The target is the carbohydrate diacid regulator from Lactobacillaceae.

Target sequence: MRLEPALGQSIVDRMMQAIPYNINIMNEHGYIIASGDKSRINTLHVGSLDSIKSGQTLPMLHSHGNHGQPGVNMPVKFKKKIIGVVGITGDPNTVTRLASLLKVATELLISQSYNNQMREKHKNRLNRFLYQWLEVTDDIKNHPDLVSEAAS

Starting minibinder sequence: SKKKKAEKAAKIAAIFKKMVKLIIELYEENGGGDNDENEDPDVKAMKKQLLSLAKEDEKRAKKLKKLSS

Computed backbone of the complex, before any changes:
Amino acid sequence: MRLEPALGQSIVDRMMQAIPYNINIMNEHGYIIASGDKSRINTLHVGSLDSIKSGQTLPMLHSHGNHGQPGVNMPVKFKKKIIGVVGITGDPNTVTRLASLLKVATELLISQSYNNQMREKHKNRLNRFLYQWLEVTDDIKNHPDLVSEAAS
Amino acid sequence: SKKKKAEKAAKIAAIFKKMVKLIIELYEENGGGDNDENEDPDVKAMKKQLLSLAKEDEKRAKKLKKLSS
């Protein structure tokens, strides 16, 4: 599963109603797919590359110009695989506790999105089966001789 | 100082409470919140972890406030 930009942006937008710091979500290649700063989208986030490589939550104590600002970056996992990174910009000593909650929230909503996709796929298979079944059942009820002809 | 530390912790705890509320709202907007007996165990565990993190932060803020008085 890949982390969808639309889901990432909904997480960023909603969390920034509570969090007075910028949030970035990066894909598994370190590119920003969602941000409170739209000018950052599709740019490489250098600090996220270190988090992806190590699999660890890492503070970023120093700015790397336009490729990273001080903050905390956390790998986002789905089924034990890193599928992206979420980051909060700010003093690491201040934002680290917020980052822990944000990581869990992001992973929860990713898992929900996956489960919804699987339920919708399953529901669509069942609906196609049920439409076929209802079509046959309706024919039997309206045309009872169809069953007799099939048996003959 | 203990008082300044307690004030910072109270601010963070308030942010945590807002975050948890907003996470729950977003989860419900995306079709969650049903009492589905077949809920994914990983999702169930993440919900418990979310609430545990919020409770731990609240306890920390209360402890620091008590020590500052």

All structures and outcomes below come from computational prediction, and none is measured in an assay.

## Mutant 1

K8E with V20A sends predicted binding sharply downward from the starting design, which remains the parent sequence, the best design so far. Binder Lys8 hydrogen-bonds to target Thr94, and binder Val20 rests against target Leu101. Neither replacement keeps a steady contact, so either loss could be responsible.

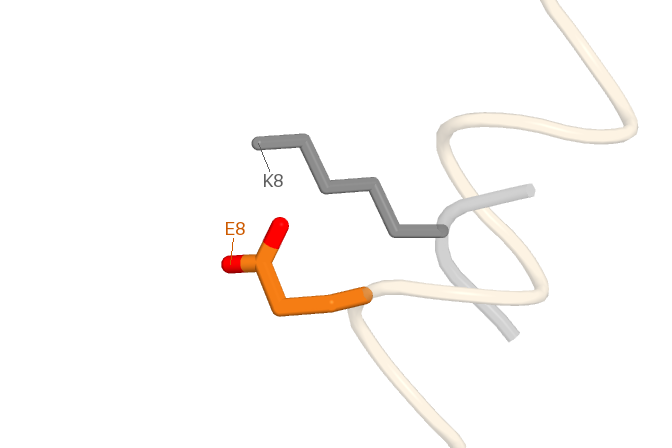
K8E with the old binder laid onto the new pose, the old side chain gray and the new orange; target residues, blue in close-ups, are too distant to be drawn. Only one of the repeated predictions is pictured each time, with dashes for its possible hydrogen bonds; the discussion ignores those that don't recur across predictions.

## Mutant 2

The combination of L22I, L50K and R60E is unfavorable for predicted binding. Binder Lys50 forms a salt bridge with target Glu107 but gives up leucine's contact with target Leu101, perhaps a poor exchange. Binder Ile22 trades target Gln17 and Ala18 for Met15, and binder Glu60 only grazes target Arg97 despite their opposite charges.

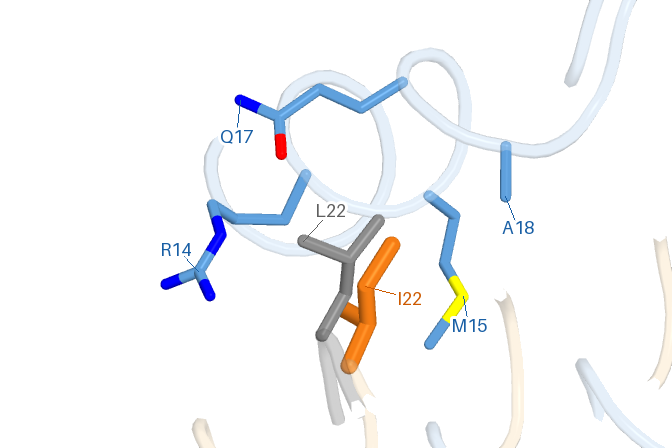
L22I with target Arg14, Met15, Gln17 and Ala18.

## Mutant 3

The L22I/E29L mutant, set against the parent sequence, is predicted to be a much weaker binder. Binder Ile22 keeps leucine's partners and adds target Met15. Uncharged binder Leu29 loses the salt bridge to target Arg14, a possible cost, although binder Glu25 now pairs with that arginine.

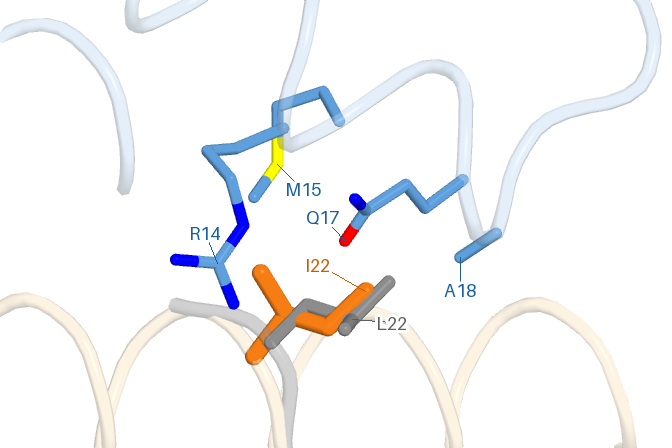
L22I with target Arg14, Met15, Gln17 and Ala18.

## Mutant 4

Modelled binding strength for E29D with Q49N seems far lower than for the parent sequence. Each substitution shortens a side chain by one methylene. Binder Asp29 no longer pairs with target Arg14, and binder Asn49 leaves target Val104, suggesting that similar chemistry is insufficient without reach.

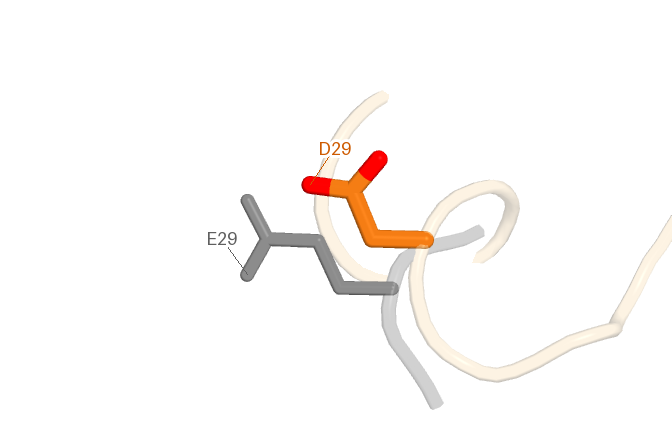
E29D with the old binder laid onto the new pose and no target residue near enough to draw.

## Mutant 5

For F16Y, L26F and R60K together, predicted binding is much lower. In the parent sequence, binder Phe16 lies against target Arg97, Leu98 and Leu101, binder Leu26 against target Ile11, Arg14 and Leu109, and binder Arg60 against target Arg97. Added bulk may not fit, but the mutant cannot be placed reliably, so the cause stays open.

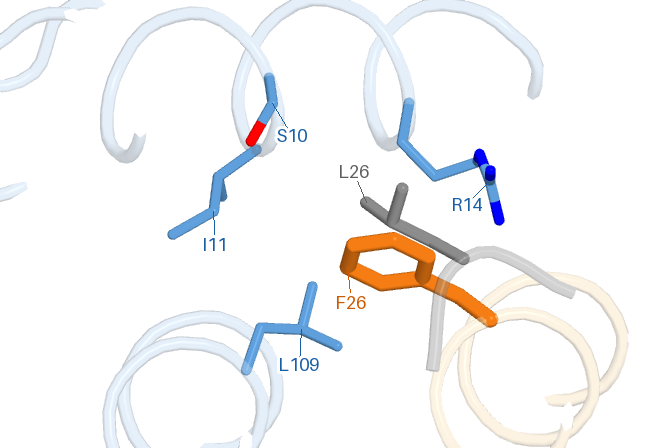
L26F with target Ser10, Ile11, Arg14 and Leu109.

## Mutant 6

Where E29N and M46K are made, predicted affinity is roughly preserved, and the parent sequence stays unchanged. Binder Asn29 only brushes target Arg14, which pairs with binder Glu25 instead. Binder Lys46 leaves target Ser111, keeps Leu108 and adds a salt bridge to Glu107. Gains and losses may cancel.

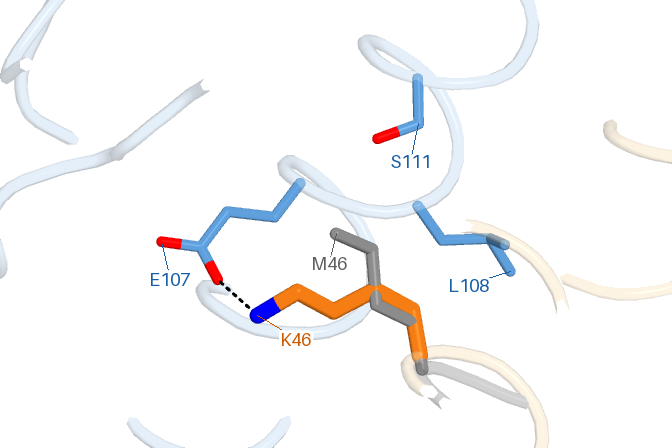
M46K with target Glu107, Leu108 and Ser111.

## Mutant 7

I12Y, Y27E and G31I together send predicted binding steeply downward. Binder Tyr12 keeps target Leu98 and hydrogen-bonds to the target Thr94 backbone, while binder Ile31, in a loop, makes no lasting contact. Binder Glu27 hydrogen-bonds to target Gln112 but lacks tyrosine's packing against target Leu108 and Leu109. Losing that nonpolar contact plausibly contributes.

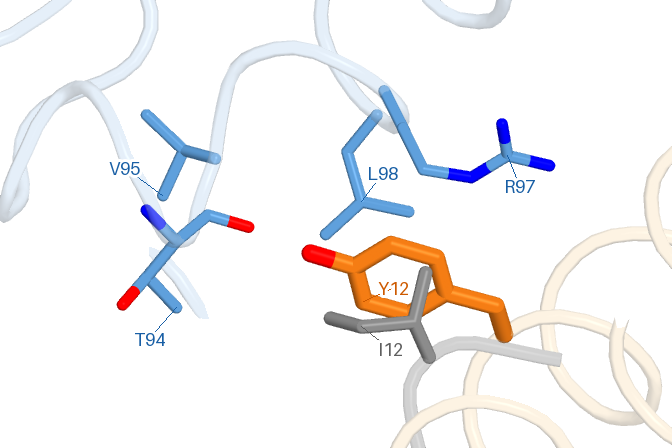
I12Y with target Thr94, Val95, Arg97 and Leu98.

## Mutant 8

I15F with E39V is favorable for predicted binding, and both enter the parent sequence. In the binder's first helix, Phe15 keeps isoleucine's contacts with target Ile19, Pro20 and Leu98 and also reaches target Tyr21. Binder position 39 has no steady contact before or after, so the larger aromatic side chain is the likelier contributor, though it is not tested alone.

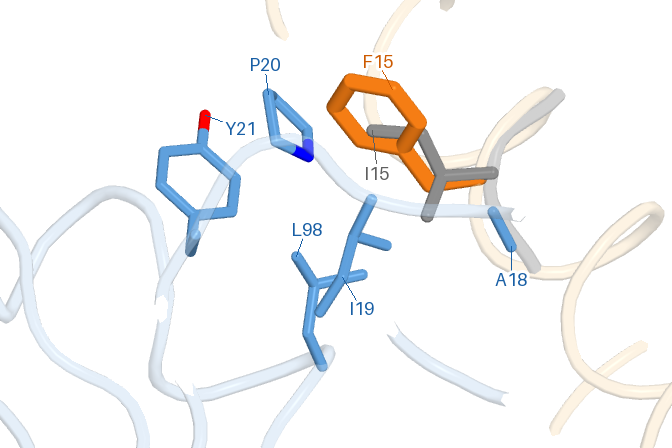
I15F with target Ala18, Ile19, Pro20, Tyr21 and Leu98.

## Mutant 9

The E25D/L26M mutant, set against the new parent sequence, is a weaker predicted binder. Binder position 25 only skims target Arg14 with either acid. Binder Met26 adds target Ser10 to leucine's contacts, but neighboring binder Tyr27 loses target Leu109, which may offset the addition.

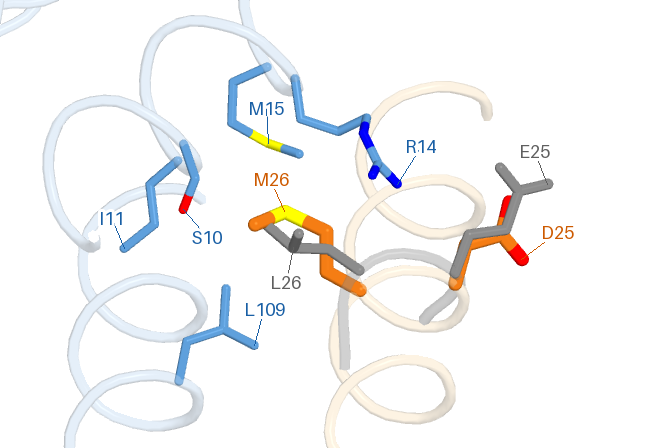
L26M and E25D with target Ser10, Ile11, Arg14, Met15 and Leu109.

## Mutant 10

Computed binding strength for F15I, D34N and K65E seems lower than for the parent sequence. Restoring binder Ile15 removes the contact with target Tyr21, while binder positions 34 and 65 lack steady contacts in either form. This supports a role for the ring, although both charge changes could act indirectly.

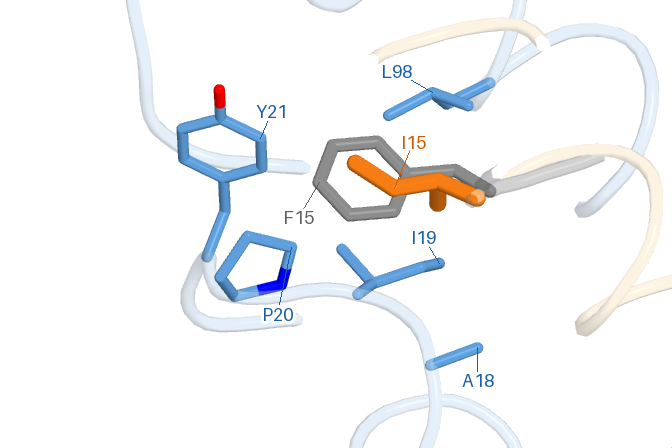
F15I with target Ala18, Ile19, Pro20, Tyr21 and Leu98.

## Mutant 11

For F15L, L26I and N30T, predicted binding is far lower. Binder Leu15 misses target Tyr21, binder Ile26 misses target Ile11, and binder Thr30 lacks the backbone hydrogen bond with target Asn116. These modest chemical changes may add up to loosen the binder's first helix.

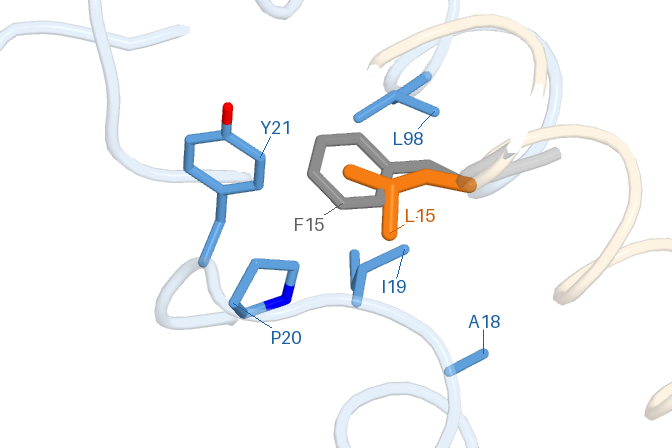
F15L with target Ala18, Ile19, Pro20, Tyr21 and Leu98.

## Mutant 12

Where L26F, E29A and R60Y are made, predicted affinity drops steeply. The binder loses the acid that pairs with target Arg14 and gains rings at positions that face target Ile11 and Arg97 in the parent sequence. No dependable binding arrangement emerges. As in mutant 5, crowding by binder Phe26 is a suspect.

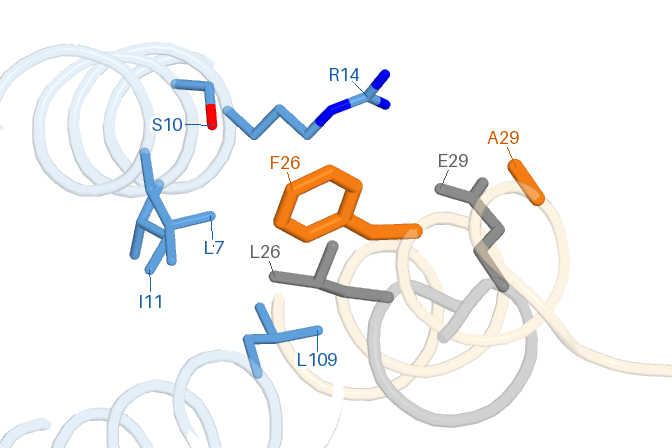
L26F and E29A with target Leu7, Ser10, Ile11, Arg14 and Leu109.

## Mutant 13

L26M with D34N moves predicted binding downward. Binder Met26 again gains target Ser10 as binder Tyr27 loses target Leu109, and binder Leu22 also loses target Gln17. Since binder position 34 has no steady partner, methionine seems the likelier cause in this background.

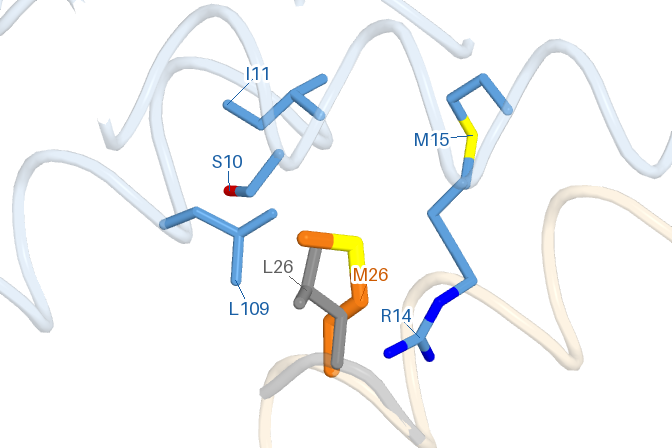
L26M with target Ser10, Ile11, Arg14, Met15 and Leu109.

## Mutant 14

The combination of L26M, G32N and R60E is unfavorable for modelled binding. Binder Met26 and Tyr27 repeat the same exchange of contacts. Binder loop position 32 shifts its faint contact from target Gln112 to Arg119. Binder Glu60 removes a like-charge pairing with target Arg97, but loses the packing there and forms no salt bridge.

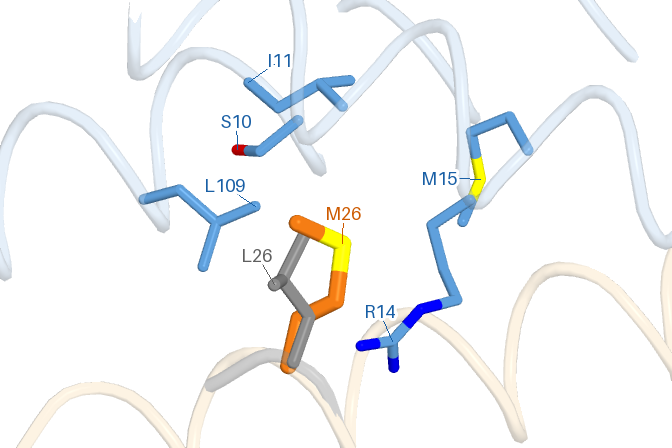
L26M with target Ser10, Ile11, Arg14, Met15 and Leu109.

## Mutant 15

The L26M/Q49E/L50V mutant is predicted to be a stronger binder than the parent sequence, and replaces it. In the binder's third helix, Glu49 stays on target Val104, while the smaller binder Val50 keeps target Leu101 and adds Val104. Binder Met46 also gains target Val104, and binder Leu53 moves from there to target Ser100. Binder Met26 makes the same contacts as in mutants 9, 13 and 14, so the gain probably involves this repacking, though neither Q49E nor L50V is isolated.

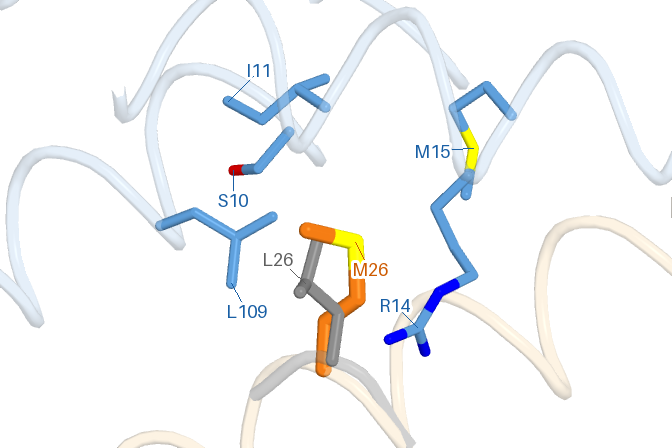
L26M with target Ser10, Ile11, Arg14, Met15 and Leu109.

## Mutant 16

Predicted binding strength for K2L, F15I and L22I seems level with the parent sequence, which is retained. Binder position 2 stays off the interface. Binder Ile15 loses target Tyr21, but binder Ile22 adds target Met15 and Gln17, and binder Glu25 pairs with target Arg14. These gains may compensate for the missing ring.

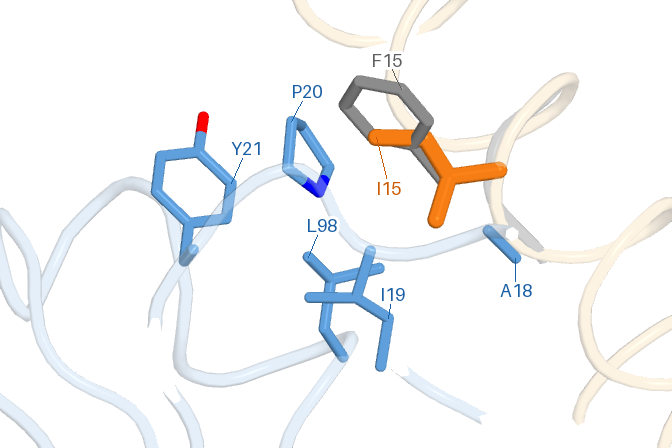
F15I with target Ala18, Ile19, Pro20, Tyr21 and Leu98.

## Mutant 17

For I12E, L22I and M46V, predicted binding is much lower, and the binder shifts on the target. Binder Glu12 leaves target Leu98 for Thr94 and a salt bridge with Arg97. Binder Val46 loses target Glu107, binder Ile22 adds target Met15, and binder Val50 loses target Leu101. The new ion pair apparently cannot replace the lost packing.

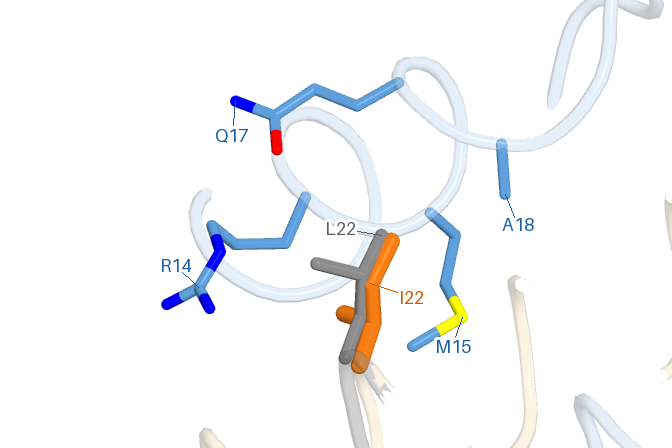
L22I with target Arg14, Met15, Gln17 and Ala18.

## Mutant 18

Where M26E and M46V are made, computed affinity falls sharply. Binder Glu26 brings charge to a position that faces target Ile11 and Leu109 in the parent sequence, and binder Val46 shortens a side chain spanning target Val104, Glu107 and Leu108. Either could disrupt packing, but the modelled complex is too uncertain to show how.

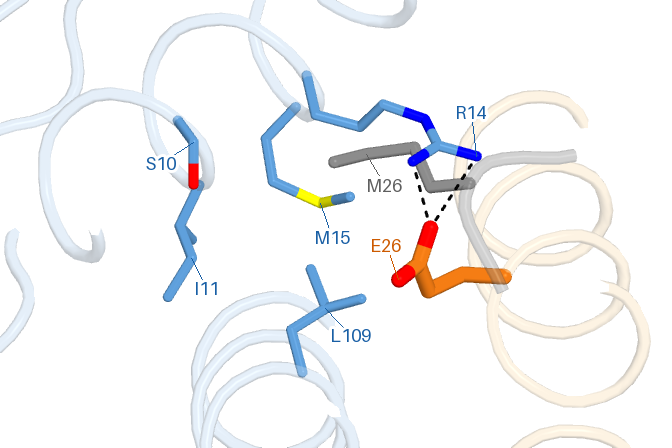
M26E with target Ser10, Ile11, Arg14, Met15 and Leu109.

## Mutant 19

I12E with M46V sends predicted binding far downward. Binder Glu12 again exchanges target Leu98 for Thr94. Binder Val46 keeps methionine's partners, but binder Lys47 and Val50 lose target Leu108 and Leu101, respectively. The drop in mutant 17 thus recurs without L22I, though the two shared substitutions cannot be separated.

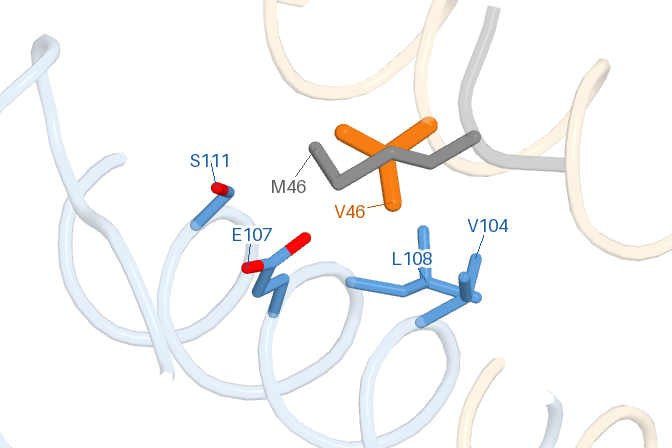
M46V with target Val104, Glu107, Leu108 and Ser111.

## Final design

The best predicted design is mutant 15, which carries I15F, L26M, E39V, Q49E and L50V and has a confidently modelled interface.

Final sequence: SKKKKAEKAAKIAAFFKKMVKLIIEMYEENGGGDNDENVDPDVKAMKKEVLSLAKEDEKRAKKLKKLSS

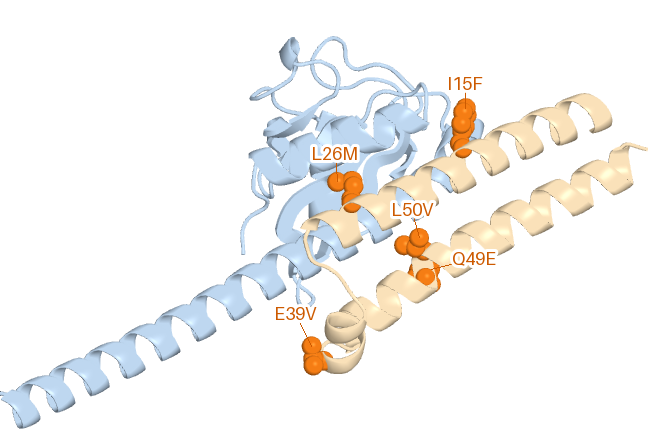
The whole final complex, with the target pale blue, the binder pale orange and side chains that differ from the start as orange spheres.

## What the predictions favor

The predictions favor a nonpolar face formed by the binder's first and third helices. Binder Phe16, Met19, Val20 and Ile23 surround target Leu101, and binder Ile12 covers target Leu98. Phenylalanine at binder position 15 reaches target Tyr21 and appears helpful, though not indispensable. Binder position 22 can take leucine or isoleucine, position 26 leucine or methionine depending on context, and position 27 appears to want a ring against target Leu108.

On the binder's third helix, the favored set is Met46, Glu49 and Val50 around target Val104, with lysine tolerated at 46 in one combination. Target Arg14 appears to suit an acid long enough to reach it, such as binder Glu29.

Because the substitutions come in groups, the cautions are inferences. The predictions disfavor glutamate at binder positions 12, 26 and 27, phenylalanine at 26, and shortening to Ala20, Asp29, Val46 or Asn49. Mutants reversing the charge of binder Lys8 or Arg60 also fare worse, as do those that gain a salt bridge at the expense of packing against target Leu98 or Leu101.